Mutations in a minibinder against a ChrR-like cupin domain

The starting design was a helical minibinder of 83 residues, with helices 1, 2 and 4 resting against a loop-rich face of a ChrR-like cupin domain-containing protein. All structures and outcomes described here are model predictions, and none was measured in an experiment.

Target sequence: MRKPELEFHLPDAPWTAPPAAGPGVEERVLAEDPERGCRTALVRWAPGTDTSDQGVARHDFWEEVYLVEGTLHDLTLNQTFTTGMYACRPPNMPHGPWTTETGVTMLVITYP

Starting binder sequence: GVEAHYRRKYEKGKITEEQLEEYIAAWREFFAVEEAAESLSAEELLEKLEKFEEKGKDAKPSMKKAANNFVNTLRALIREKLR

A model of the two together, with the target as the first chain:
Amino acid sequence: MRKPELEFHLPDAPWTAPPAAGPGVEERVLAEDPERGCRTALVRWAPGTDTSDQGVARHDFWEEVYLVEGTLHDLTLNQTFTTGMYACRPPNMPHGPWTTETGVTMLVITYP
Amino acid sequence: GVEAHYRRKYEKGKITEEQLEEYIAAWREFFAVEEAAESLSAEELLEKLEKFEEKGKDAKPSMKKAANNFVNTLRALIREKLR
């Protein structure tokens, strides 16, 4: 199945808790093409979320992230990022681990 | 950083002193290996990997995913060095 052709609309996909994501993480898939490995989702982390138990992330796909609302603290860089900031991670770029005191909502786009 | 994060958890009573020491030691060792990866031989990296694999078998539940992540990261670094 390929990504749908959708004009401007209010997303109505439910927030779901992915099994691998840990407590306080929910996502709302906006568009997806599993055959090509492309996905666009809103992801939100509850206040107090802490991913230090997961180590430093790396994955072999591209990931773009736009911070829609809230703050995100990178424990390795010792930096706090906030609403409006953007990251483009090429395959295997190390990132995180993370905390958020306020919670954070992100637009996340992944592809090969 | 990661160390300050775990110290704060200890101060809030969320982890024990023993857990704090274990977590800090694990993260320090991982970052030291990752930082030195270009200067270490493939054999030295393999020795570090074996150590991390052994520790991962006994990792506490709260660090299990991180321990697995450290191992997978070292495997990737070894593959890059052998290329």

In helix 1, V2 and H5 lay against target L75, H5 and K9 engaged target D50, and Y6 hydrogen-bonded to target S52. In helix 2, W27 covered target G55, V56 and P97, and E34 formed a salt bridge with target R58. Helix 4 ran along the target stretch from D53 to R58. This design was the first lead. Below, target residues are marked as such, and all others belong to the binder.

1. A26→F + E34→N + A66→G was predicted to be beneficial and became the current lead. F26 reached target G55, whereas alanine had made no steady contact. N34 gave up the salt bridge with target R58, and G66 kept a backbone hydrogen bond to target D53 while losing the side-chain packing there. The added aromatic surface may have outweighed these losses, but the mutations were not tested separately.

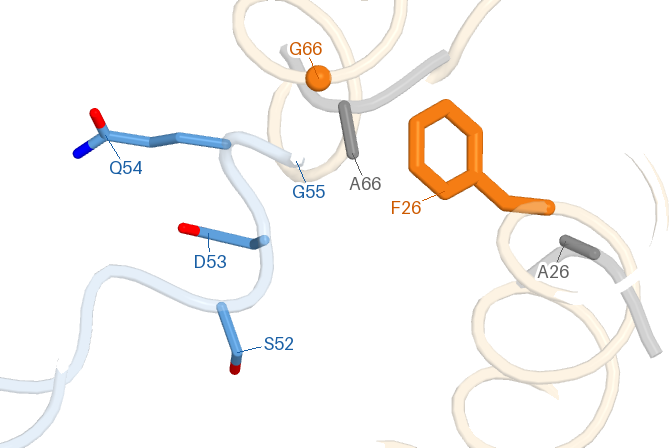
A66→G and A26→F beside target S52, D53, Q54 and G55, with old side chains in gray, new ones in orange and target residues in blue. In every panel, a dashed line is a polar contact in that particular model; the text follows the consensus of the predictions, so the two can differ.

2. K65→R + T73→S was expected to hurt and was not kept. In the current lead, K65 touched target Q54 and hydrogen-bonded to the backbone of target A20, while T73 hydrogen-bonded to target R58. The mutant could not be placed reliably on the target, so no new contacts were available to explain the decline.

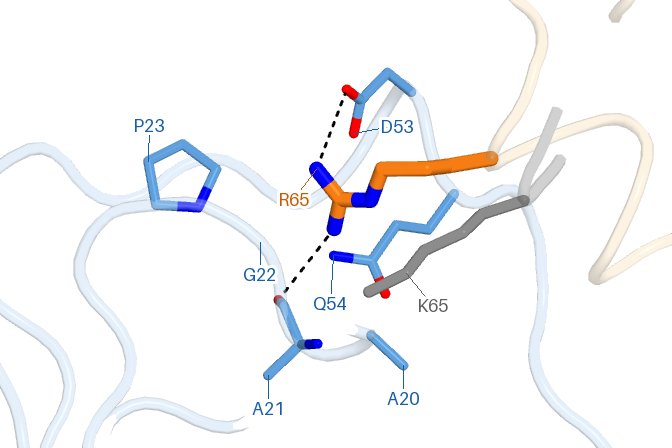
K65→R near target A20 to P23, D53 and Q54.

3. With Y6→F + F30→N + T73→S, computed binding went up, and all three were carried forward. F6 lost the tyrosine's hydrogen bonds but lay against target S52 and D53. N30 traded a nonpolar contact with target V56 for a hydrogen bond to its backbone, and S73 bonded to the backbone of target R58. Small polar side chains plausibly suit the exposed backbone of this loop, although no single mutation could be credited.

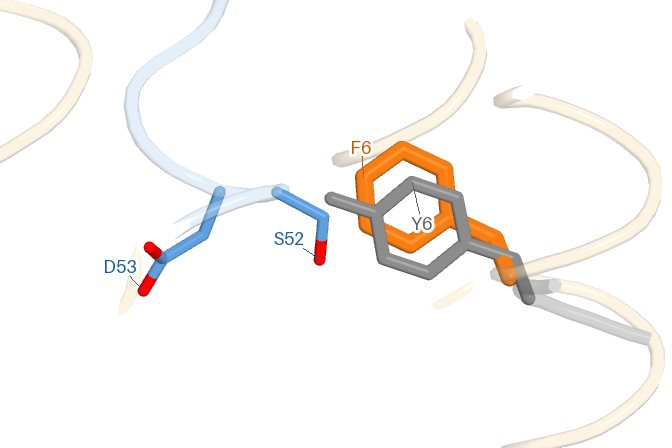
Y6→F beside target S52 and D53.

4. K65→R alone was predicted to be beneficial and gave the next lead. The lysine had by now touched only target Q54. Arginine kept that contact, reached target G22, hydrogen-bonded to the backbone of target A21 and formed a salt bridge with target D53. Its broad, charged guanidinium group apparently served both target segments at once. Mutant 2 had also carried R65 and S73, which suggests that their value depended on the residues at positions 6 and 30.

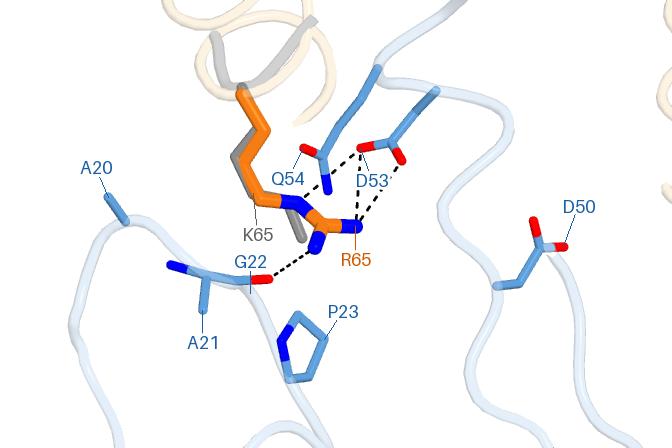
K65→R among target A20 to P23, D50, D53 and Q54.

5. R65→H lowered computed binding and was discarded. Histidine still touched target G22 and Q54 and found a backbone hydrogen bond at target A20, but the salt bridge with target D53 disappeared. A shorter, mostly uncharged side chain was probably a poorer partner for that aspartate.

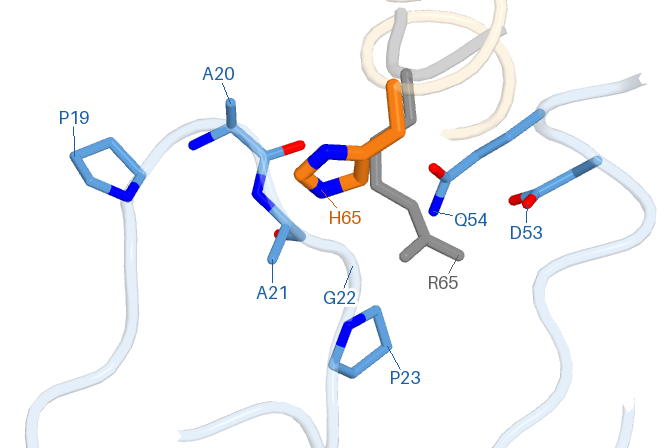
R65→H among target P19 to P23, D53 and Q54.

6. V2→M + F26→N + E80→S was predicted to be strongly deleterious, leaving the current lead unchanged. M2 added a contact with target S52, but N26 lost target Q54 and S80 only grazed target N92. W27 also slipped off target G55 and P97, suggesting that the ring at position 26 had helped to seat helix 2.

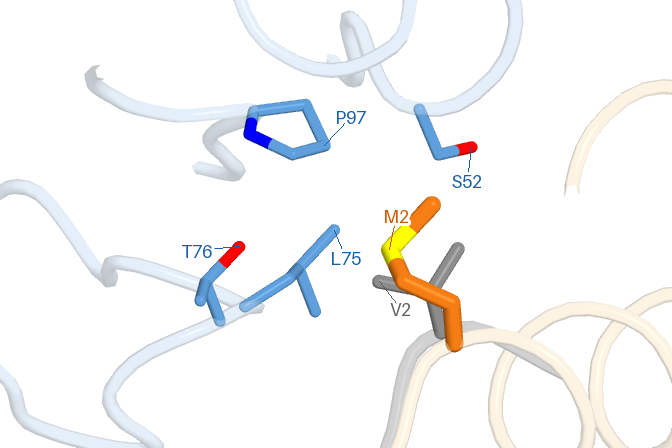
V2→M near target S52, L75, T76 and P97.

7. Computed binding fell sharply with F6→N + R65→Q + A76→S, which was dropped. No dependable arrangement of the complex emerged. The mutations removed the ring against target S52 and the charge facing target D53, and put a hydroxyl where A76 had fitted against target H59 and D60. Any of these could have contributed.

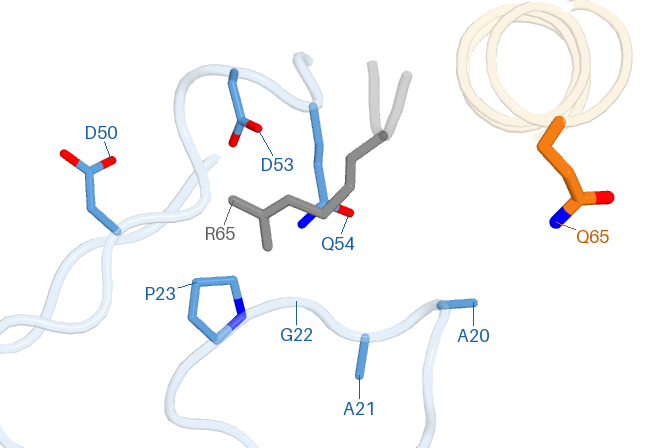
R65→Q, overlaid on the lead's pose, near target A20 to P23, D50, D53 and Q54.

8. K9→H + N69→M was expected to hurt severely and was set aside. Its position on the target was uncertain. In the current lead, K9 formed a salt bridge with target D50, and N69 hydrogen-bonded to the backbone of target Q54 and V56. Histidine would be a weak substitute for the charge, and methionine could not reproduce the amide's bonds.

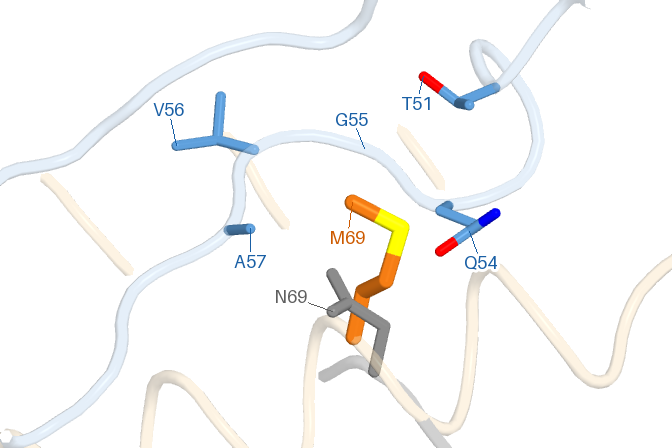
N69→M, overlaid on the lead's pose, near target T51 and Q54 to A57.

9. For K9→R + S73→V + L77→N, the prediction was a large loss of binding, and the current lead stood. R9 preserved the salt bridge with target D50, and N77 still touched target R58, as leucine had. V73 lay against target A57 and R58 but had no hydroxyl to bond with the backbone. That lost bond was the most visible cost, though it was not isolated.

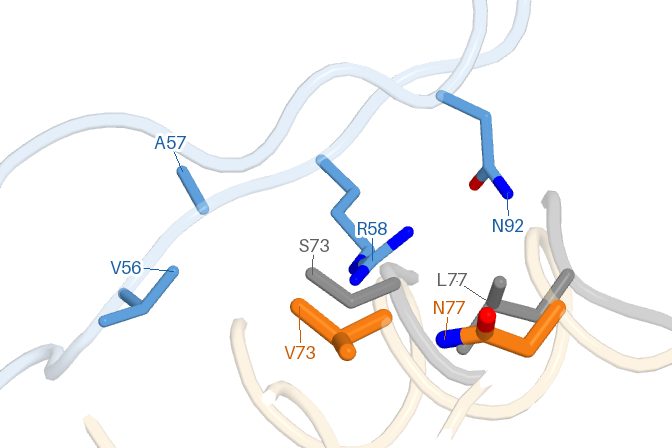
S73→V and L77→N near target V56, A57, R58 and N92.

10. N34→S + A76→G + R83→Q was predicted to be highly deleterious and was not adopted. S34 retained the hydrogen bonds to target R58 but lost the contact with target V56. G76 no longer fitted against target H59 and D60, and glycine may also have loosened helix 4. Q83 gave up only a marginal contact with target D60.

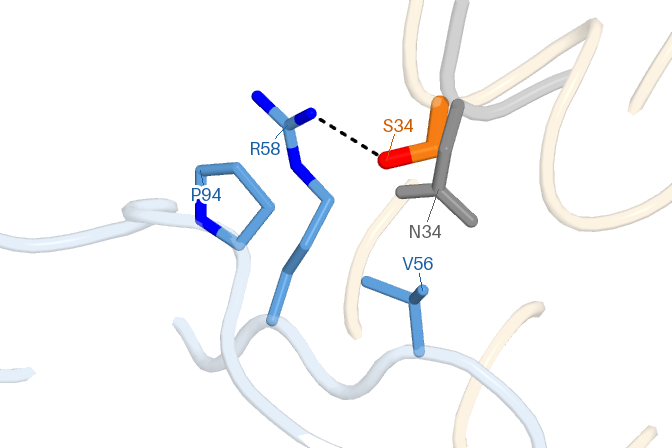
N34→S near target V56, R58 and P94.

11. F6→L + F26→L + R83→K sent computed binding far down and was rejected. L6 still met target S52, and K83 lost only the faint contact with target D60. L26, however, no longer reached target Q54. As in mutant 6, neighboring residues lost contacts too: W27 with target P97, and N30 with target G55.

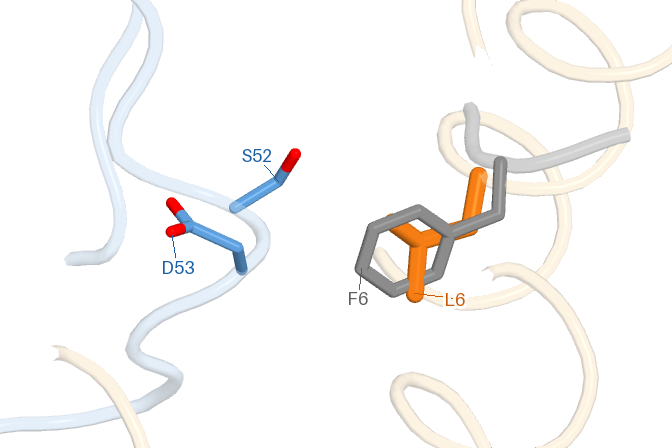
F6→L beside target S52 and D53.

12. V2→I + F26→L + R65→M was expected to hurt greatly, so the current lead remained. I2 matched valine's contacts with target L75 and P97. M65 kept target Q54 but lost the salt bridge and the link to target A21 and G22. L26 made no steady contact, and W27 again withdrew from target G55 and P97.

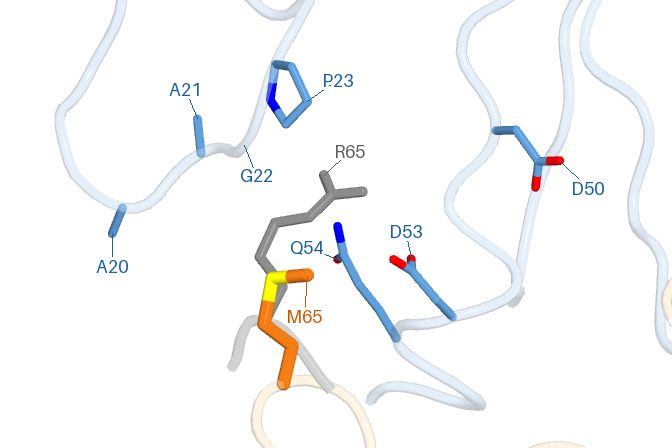
R65→M among target A20 to P23, D50, D53 and Q54.

13. F6→L + R83→Q was predicted to be neutral and did not replace the current lead. L6 only brushed target S52 and Q83 had no steady partner, while H5 and K9 sat closer against target D50. This tolerance pointed to F26→L as the likeliest cause of the decline in mutant 11, although position 83 also differed between them.

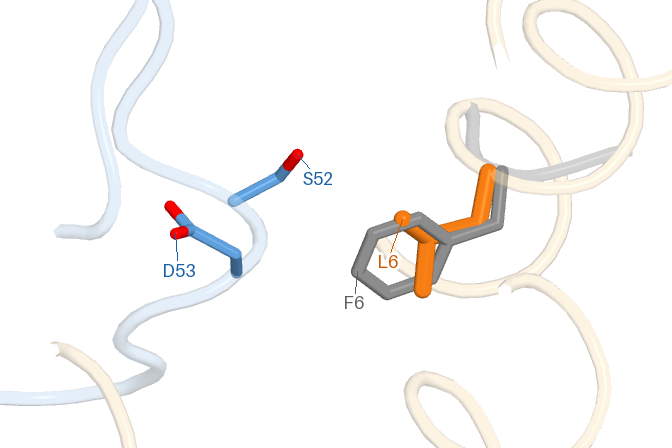
F6→L next to target S52 and D53.

14. A steep drop in computed binding followed K9→A + W27→N + E80→D, and none was retained. D80 still touched target N92. A9 lost the salt bridge with target D50, and N27 lost all of the tryptophan's contacts with target G55, V56 and P97. A small amide was presumably unable to cover that nonpolar patch.

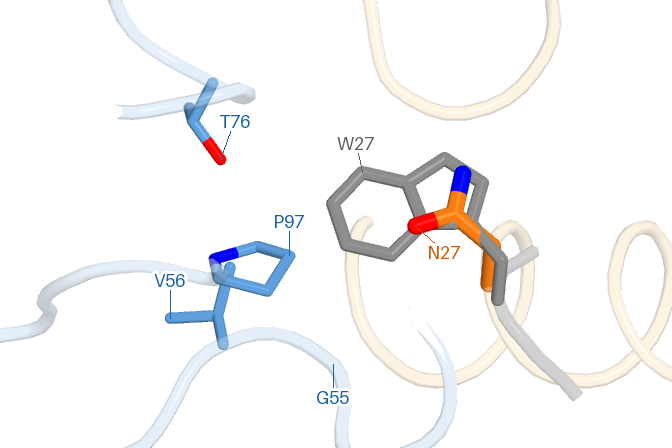
W27→N near target G55, V56, T76 and P97.

15. D58→N + F70→M was expected to help and became the current lead. Neither position contacted the target steadily, before or after. Elsewhere, N30 gained packing against target V56, and R65 added a hydrogen bond to the backbone of target D50. The effect may have been indirect, and the contacts did not establish its cause.

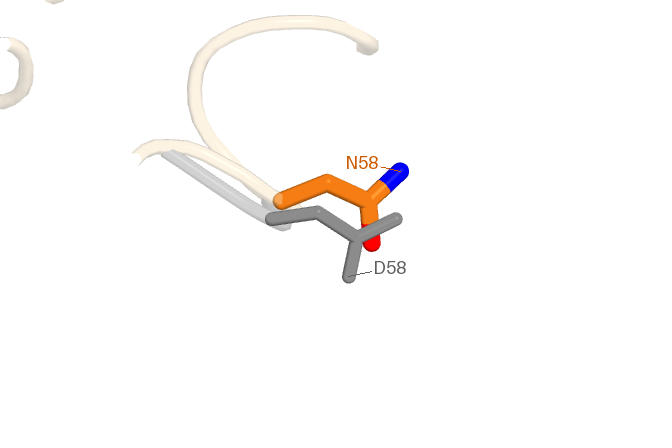
D58→N in the binder, with no target residue close enough to be drawn.

16. F6→N + K9→H + G66→N was predicted to be severely deleterious and was not carried forward. The bound orientation could not be determined with confidence. The mutant lacked both the ring against target S52 and D53 and the lysine facing target D50, and its larger residue at position 66 may have crowded target D53 and Q54.

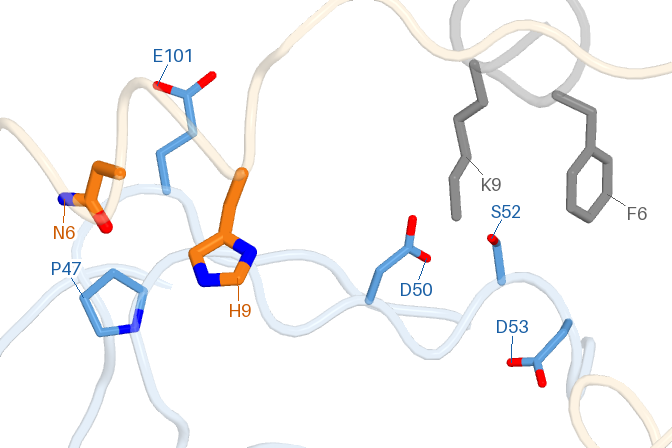
K9→H and F6→N, overlaid on the lead's pose, near target P47, D50, S52, D53 and E101.

The best design overall was mutant 15, which carried Y6→F + A26→F + F30→N + E34→N + D58→N + K65→R + A66→G + F70→M + T73→S. Its predicted binding was far better than that of the starting design, and its interface was modelled with confidence.

Final binder sequence: GVEAHFRRKYEKGKITEEQLEEYIAFWRENFAVNEAAESLSAEELLEKLEKFEEKGKNAKPSMKRGANNMVNSLRALIREKLR

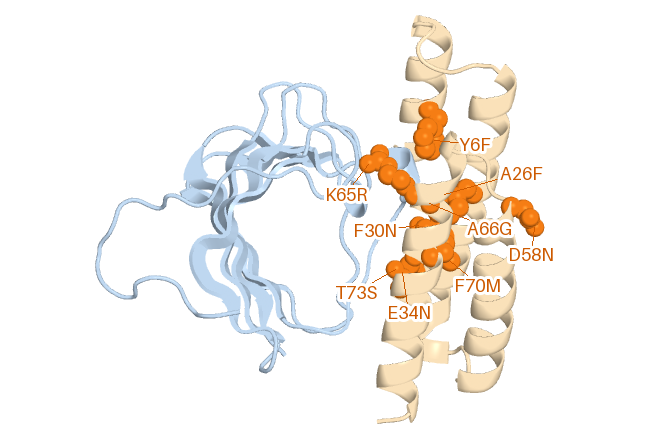
The final complex, with the target in pale blue, the binder in pale orange and side chains that differ from the start as orange spheres.

The predictions favored a binder that followed the target stretch from D50 to D60 with three kinds of side chain. Positive charges met the aspartates: K9 at target D50 and, with the clearest single-mutation support, R65 at target D53. R79 and R83 paired with target D60 in the final model, although R83 had seemed dispensable earlier. Aromatic rings covered the middle, with F26 against target Q54 and W27 over target G55, V56 and P97, while position 6 tolerated leucine in one mutant. Small polar residues, N30, N34, N69 and S73, supplied hydrogen bonds along target Q54 to R58, mostly to its backbone.

The predictions disfavored removing the charge at position 9 or 65, shrinking the rings at 26 or 27, placing asparagine at 6, making 69 or 73 nonpolar, and replacing A76 with glycine or serine. Apart from position 65, these cautions rested on combined mutations and were correspondingly less certain.